Side-chain substitutions in a minibinder against a PIN family toxin

The target is the PIN family toxin component of a toxin-antitoxin system from a Chloroflexota bacterium.

Target sequence: MQIVLDTNVLISFLLSHGETISRILDAWAQDRFTLCLSPQILSEIRRVLEYPHLKSRIKPEEAQALLDNLSSDALLIEGTVTATGTTADPKDDIFIACALEAKADIIVSGDPHLVKIEHYGAVRIVTPAQFVEILRESQN

Starting minibinder: KHVRRGVVRMIFRVLMRPLLEEDGLAPDDEDVLNRRIDRIVDELMEVVAAGEGAEPPIVPGLSPESMAALREHVARLQQ

This is the structural model for those sequences.
């Protein structure tokens, strides 16, 4: 199962998080899904990690650990597919573009603008809570 | 079976700091705290690698609630 996680979900791995994010992170650690990434998503993560409110909450070594794990344990596609104008927020188009190029099964996002699309071609768009339910159902 | 070691290590670092802080076990010196976290995390990595049935080390001074939370998370990653 190939999955795209939005930037906020990925950053949440480094913060004090509840059960939903914990279950997703554990599933990734247990190799229960392939995380798909693009250079554009990595650039967004690097940019967001520089925000003052996150720099005060996240130690530099923790931020680097996330980036190292993404570099070694994710499927990085070339980033040649574009999806400009697909969503109401242009910075969300990068998740659609990555999912199309990777042929991902699911995009996981907490952004209602992205989730209200529900499907884009063969790609399903779900909330973190919905994704945890999908993970639970796949454990037979 | 297969675990992503780097991700497991990150999980335990994120978990251990607040547990130590909440139970009053975090020294004021950040370098001392980080070395303590790293030592505990190294042991937890060995326990996860050993698989089901391996128990995490007792962390002296952790509350029963904090130790139970740690044990539960270790057990999830061992499966």
């Amino acid at each position: 199962m190939q999955i795209v996680l939005d930037t906020n979900v990925l950053i949440s791995f480094l913060l004090s998080h509840g059960e939903t994010i914990s279950r997703i992170l554990d599933a990734w650690a247990q190799d229960r899904f392939t995380l798909c990434l693009s250079p554009q998503i990595l650039s967004e993560i690097r940019r967001v990690l520089e925000y003052p409110h996150l720099k005060s909450r996240i130690k530099p070594e923790e931020a680097q650990a996330l980036l190292d794990n993404l570099s070694s344990d994710a499927l990085l596609i070339e980033g040649t597919v574009t999806a400009t104008g697909t969503t109401a927020d242009p910075k969300d188009d990068i998740f659609i573009a990555c999912a199309l190029e990777a042929k991902a099964d699911i995009i996981v996002s907490g952004d209602p603008h992205l989730v209200k699309i529900e499907h884009y071609g063969a790609v399903r768009i779900v909330t973190p809570a919905q994704f945890v339910e999908i993970l639970r159902e796949s454990q037979n | 079976k297969h675990v992503r070691r780097g991700v497991v290590r990150m999980i335990f670092r994120v978990l251990m700091r607040p547990l130590l802080e909440e139970d009053g076990l975090a020294p004021d010196d950040e370098d001392v705290l980080n070395r303590r976290i790293d030592r505990i995390v190294d042991e937890l990595m060995e326990v996860v690698a050993a698989g089901e049935g391996a128990e995490p080390p007792i962390v002296p001074g952790l509350s029963p609630e904090s130790m139970a939370a740690l044990r539960e998370h270790v057990a999830r990653l061992q499966q």

All structures and binding changes here are computed predictions, not measurements.

The first trial makes V3F in the binder's N-terminal loop, and the result is predicted to bind better. Valine only grazes target A29, whereas the larger phenylalanine rests against target Q30. Binder R4 also gains a hydrogen bond to the backbone of target F33, so the benefit may be partly indirect. This variant becomes the template, the design on which further substitutions are made.

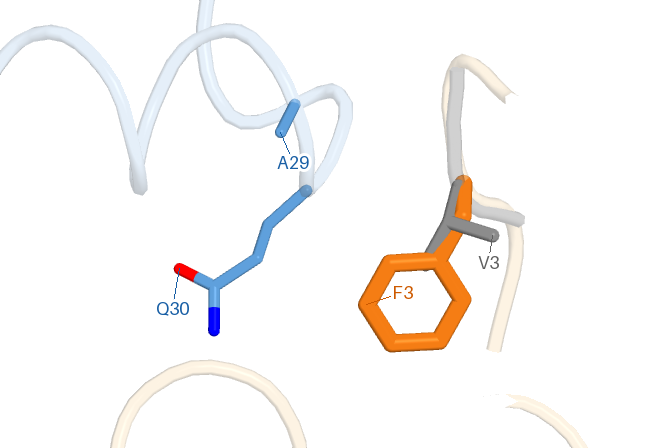
V3F beside target A29 and Q30, with the old side chain gray, the new one orange and target residues blue. Each close-up shows one of several predicted models, with close polar atoms joined by dashes; the text goes by what most predictions agree on, which may be fewer bonds.

H73R, in the binder's third helix, leaves predicted binding about the same. A hydrogen bond to target D26 becomes a salt bridge, perhaps exchanging one adequate polar contact for another. The template keeps histidine.

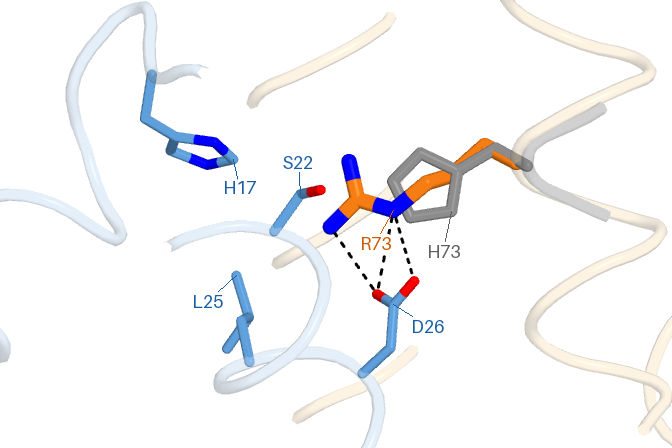
H73R with target H17, S22, L25 and D26.

K1R, at the binder's N-terminus, also makes little predicted difference. Neither side chain holds a lasting contact with the target, and the substitution is set aside.

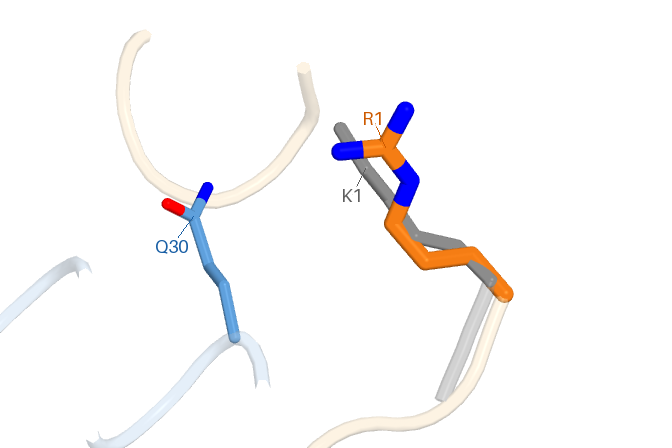
K1R with target Q30.

I11D, in the first helix, brings a large predicted loss. Isoleucine lies against target L25. Aspartate still reaches that leucine, but puts a negative charge against a hydrophobic side chain and near the target's acidic D26. Both mismatches probably contribute.

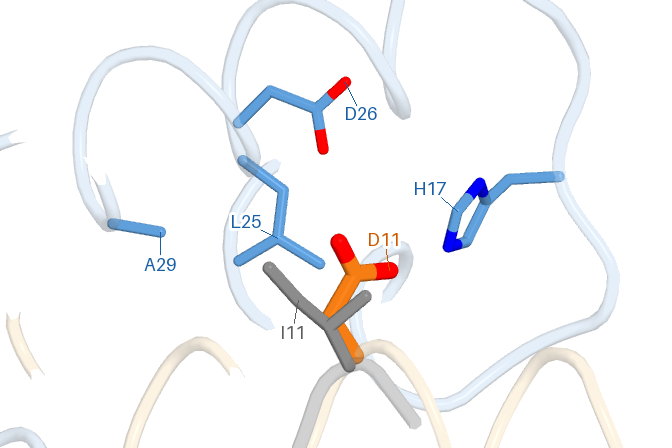
I11D with target H17, L25, D26 and A29.

The variant combining F3N, V8F and E30I is expected to be a weaker binder. N3 gives up the ring's packing against target Q30. F8, in the first helix, gains contact with target A29, while I30, in the second, no longer engages the target. Losing F3 is a plausible cause, but the three effects cannot be separated.

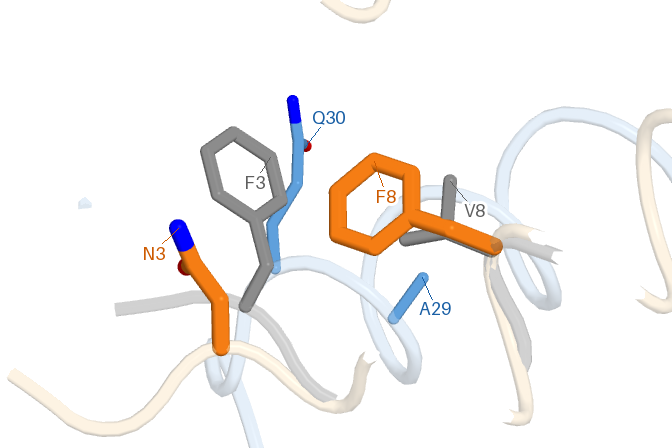
F3N and V8F with target A29 and Q30.

Together, M10F, P18R and H73R produce no clear change in predicted binding. In the first helix, F10 keeps methionine's contacts with target L14, A65 and L66 and adds F13 and L25, while R18 just brushes target S16 and H17. R73 pairs with target D26. Lost hydrogen bonds from binder R4 and G6 may offset these additions, and the template stays as it is.

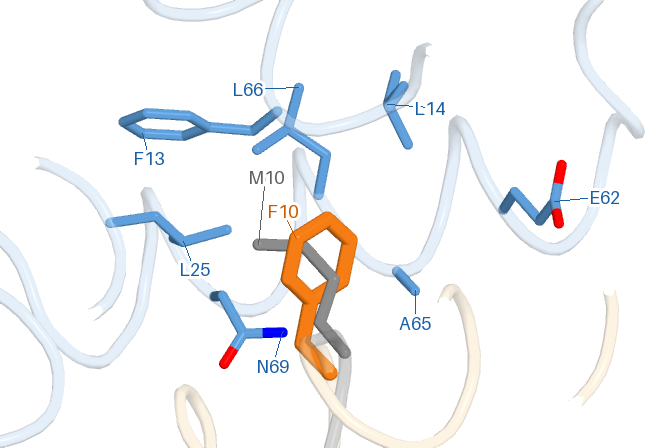
M10F with target F13, L14, L25, E62, A65, L66 and N69.

R76F, in the third helix, is predicted to weaken binding. Arginine forms salt bridges with target E19 and D26 and a hydrogen bond to target S22. Phenylalanine retains only the backbone hydrogen bond to target Q30. This patch appears to favor a positive charge, despite the target's own R23 nearby.

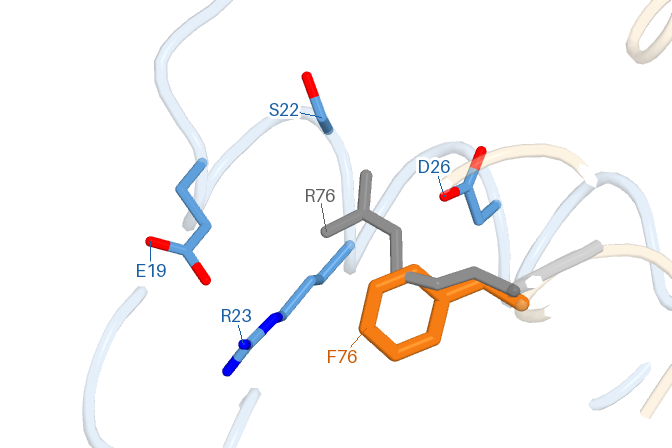
R76F with target E19, S22, R23 and D26.

The next trial combines N34G, R76L and L77A, and is predicted to bind much worse. Leucine, like phenylalanine, cannot replace the polar contacts of R76. A77 loses leucine's contact with target D26, and G34, in the second helix, drops a hydrogen bond to target E61. Glycine may also destabilize that helix, though each substitution's share is unknown.

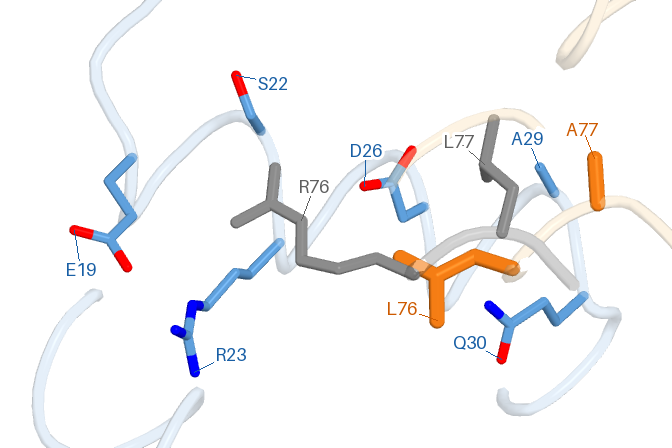
R76L and L77A with target E19, S22, R23, D26, A29 and Q30.

With G6E, early in the first helix, predicted binding falls sharply. Glycine's backbone hydrogen bond to target N69 disappears, as do neighboring V7's contacts with that residue. Glutamate only skims target N69 and D73. It probably obstructs the close approach that glycine allows, while bringing negative charge toward an aspartate.

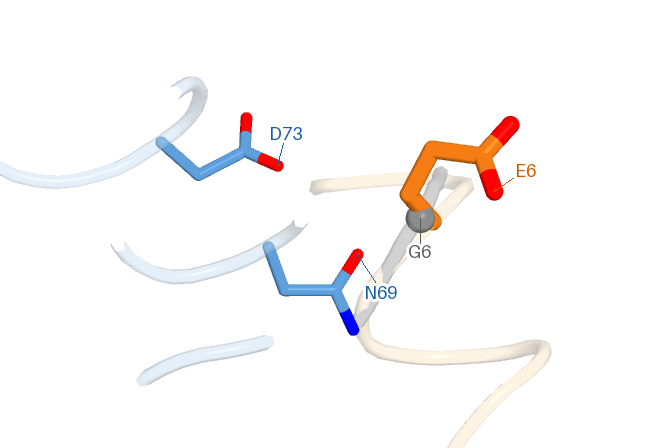
G6E with target N69 and D73.

Making F3W, V7F and M10Y at once gives a predicted loss. W3 keeps the contact with target Q30, F7 reaches additionally to target L25 and L66, and Y10 hydrogen-bonds to the backbone of target E62 but leaves target L14. Meanwhile, binder R4 and G6 lose hydrogen bonds, and I11 parts from target L25. The bulkier rings seem to gain contacts at their neighbors' expense.

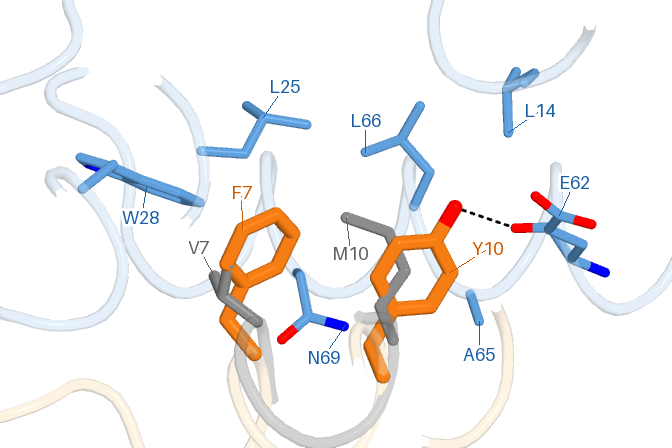
M10Y and V7F with target L14, L25, W28, E62, A65, L66 and N69.

R4W, in the N-terminal loop, is expected to be a far weaker binder. Arginine forms salt bridges with target D31 and D73, hydrogen-bonds to the backbones of target W28, F33 and D73, and lies against target W28 and A29. The tryptophan variant cannot be placed reliably on the target, so its contacts are unknown. A bulky neutral ring is presumably a poor substitute in this polar network.

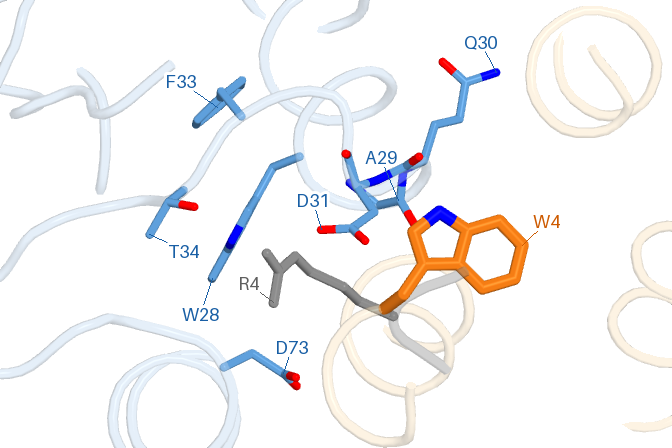
R4W, laid onto the template's pose, with target W28, A29, Q30, D31, F33, T34 and D73.

V7F alone is also predicted to bind much worse. Valine nestles among target W28, A29 and N69, while the variant has no dependable bound arrangement. Crowding is a likely reason, although F7 is accommodated alongside F3W and M10Y with a smaller predicted loss, so the surrounding residues seem to matter.

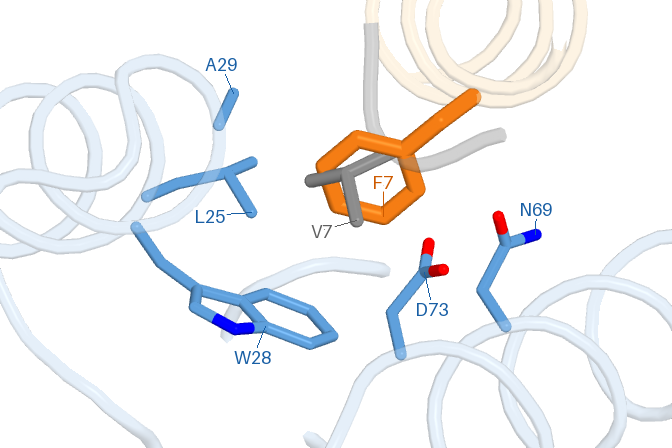
V7F with target L25, W28, A29, N69 and D73.

Combining K1R, P18R and H73R is predicted to strengthen binding. R73 lies against target D26 and forms a salt bridge with it, R18 lightly meets target S16 and H17, and R1 remains free. Binder V14 gains contact with target E62, and binder R17 hydrogen-bonds to the backbone of target R57, though F3 loses its packing against target Q30. K1R and H73R each change little alone, and P18R is not tested alone, so the credit belongs to the set. Replacing proline may let the first helix settle differently. All three substitutions enter the template.

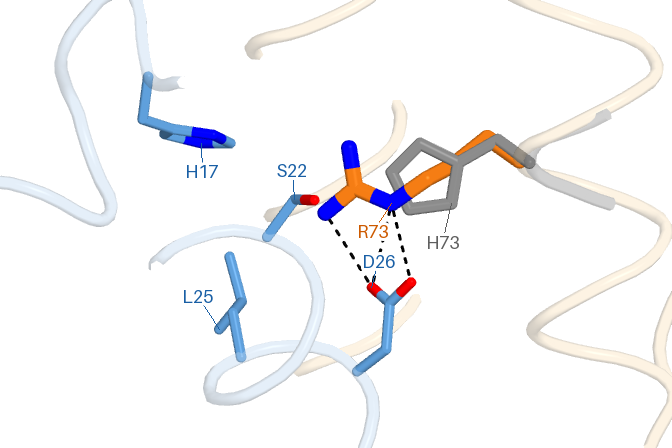
H73R with target H17, S22, L25 and D26.

At the binder's C-terminus, Q79M leaves predicted binding essentially unchanged. Both side chains only graze target Q30, and the template keeps glutamine.

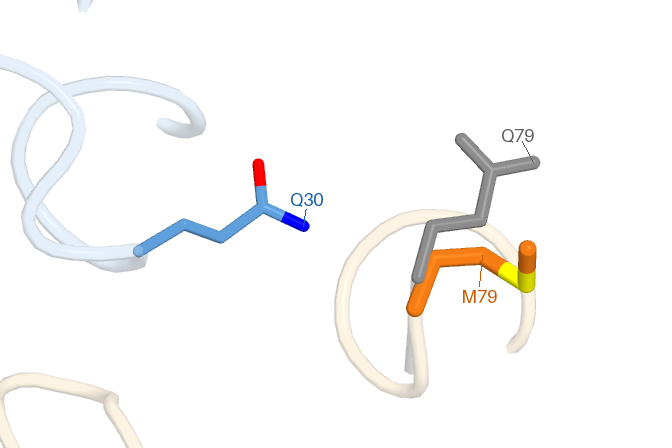
Q79M with target Q30.

M10F with L33Q and A49E is predicted to bind about as well as the template, and is not adopted. Binder positions 33 and 49, in the second helix, have no stable contact with the target before or after. F10 again adds target F13 and L25, and again binder G6 loses its hydrogen bond to target N69, suggesting a trade with no net benefit.

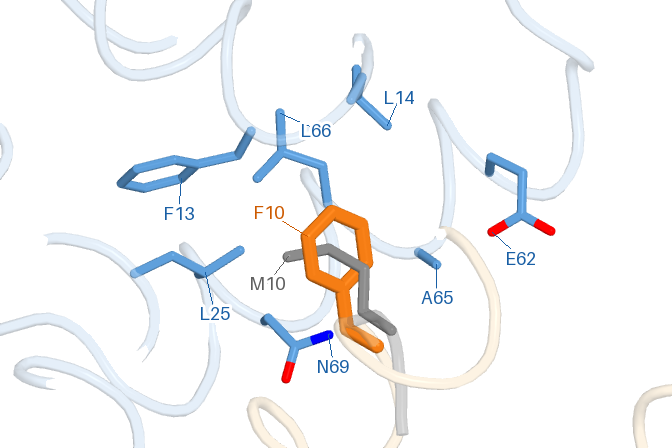
M10F with target F13, L14, L25, E62, A65, L66 and N69.

A large predicted loss follows R17W, R18D and R76Y. W17 stays against target K59 but gives up arginine's salt bridge to target E62 and hydrogen bond to the backbone of target R57. D18 falls out of contact. Y76 still meets target R23, but loses the bonds to target S22 and D26. Removing positive charge at two acidic sites probably contributes, though no single substitution can be blamed.

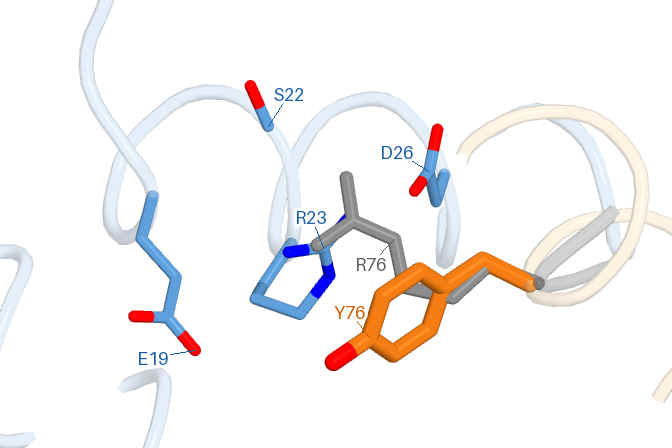
R76Y with target E19, S22, R23 and D26.

The variant carrying R4H, V7W and M10A is expected to be a much weaker binder. No trustworthy complex emerges, leaving the new contacts unknown. The substitutions remove R4's charge, put a large ring in V7's place and shorten the side chain that covers target L14, A65 and L66. Any of these could matter.

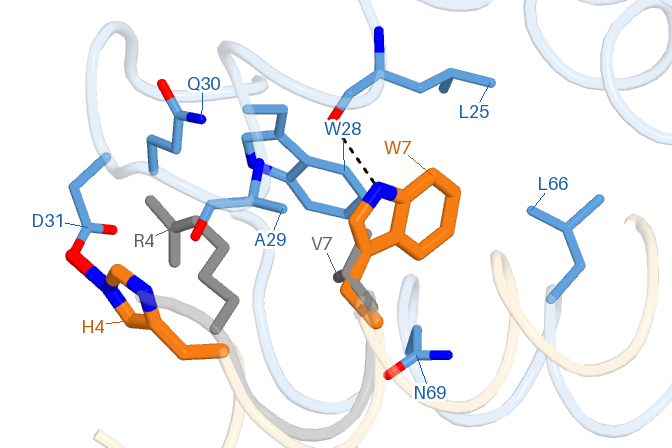
R4H and V7W with target L25, W28, A29, Q30, D31, L66 and N69.

On its own, R4H is predicted to bind worse. Histidine preserves the packing and hydrogen-bonds to target D31 and D73, but loses both salt bridges and the side-chain bonds to the target's backbone. The predicted loss is milder than with tryptophan, suggesting that a smaller polar ring does part of the job, while arginine's reach and charge do more.

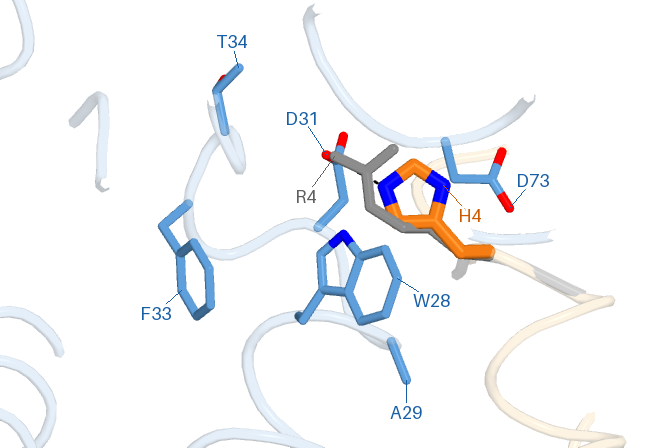
R4H with target W28, A29, D31, F33, T34 and D73.

I11G, V14A and E30K together are predicted to weaken binding greatly. G11 and A14 keep only glancing contact with target L25 and L14, respectively, and K30 loses glutamate's salt bridge to target K59. Thinning the first helix's hydrophobic face and reversing a paired charge are both plausible causes.

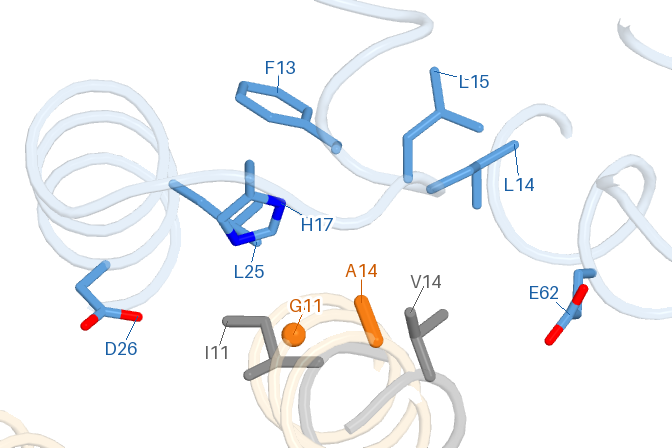
V14A and I11G with target F13, L14, L15, H17, L25, D26 and E62.

The best design is the template carrying K1R, V3F, P18R and H73R, which is predicted to bind far better than the starting minibinder.

Final sequence: RHFRRGVVRMIFRVLMRRLLEEDGLAPDDEDVLNRRIDRIVDELMEVVAAGEGAEPPIVPGLSPESMAALRERVARLQQ

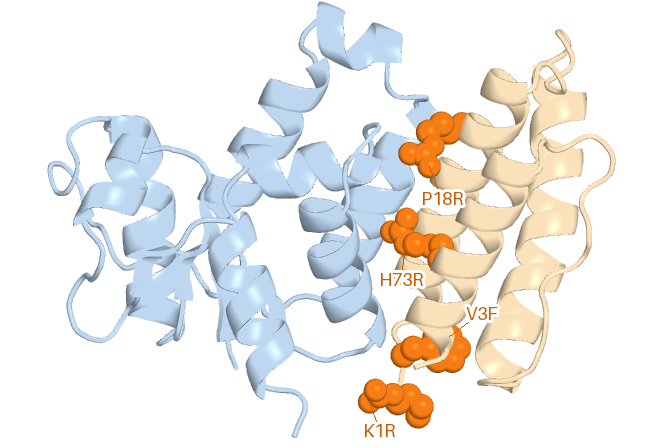
The final complex, with the target pale blue, the binder pale orange and side chains that differ from the start as orange spheres.

The predictions favor a binder that surrounds a fitted hydrophobic face with arginines directed at the target's acidic residues. Single substitutions support R4 against target D31 and D73, and R76 against target S22 and D26. R73 at target D26 and R17 at target E62 fit this pattern, with less direct evidence. Along the first helix, the favored residues are glycine at position 6 beside target N69, a compact valine at 7 against target W28 and A29, and hydrophobic side chains at 10, 11 and 14 over target L14, L25 and L66. Phenylalanine at 3 is favored over valine, and arginines at 1, 18 and 73 are favored as a set.

The changes to avoid, on these predictions, are acidic residues at binder positions 6 and 11, large rings at 7, replacement of R4 or R76, and probably the shrinking of I11, V14 or L77. Extra contacts appear to offer little when they displace those already holding the interface together.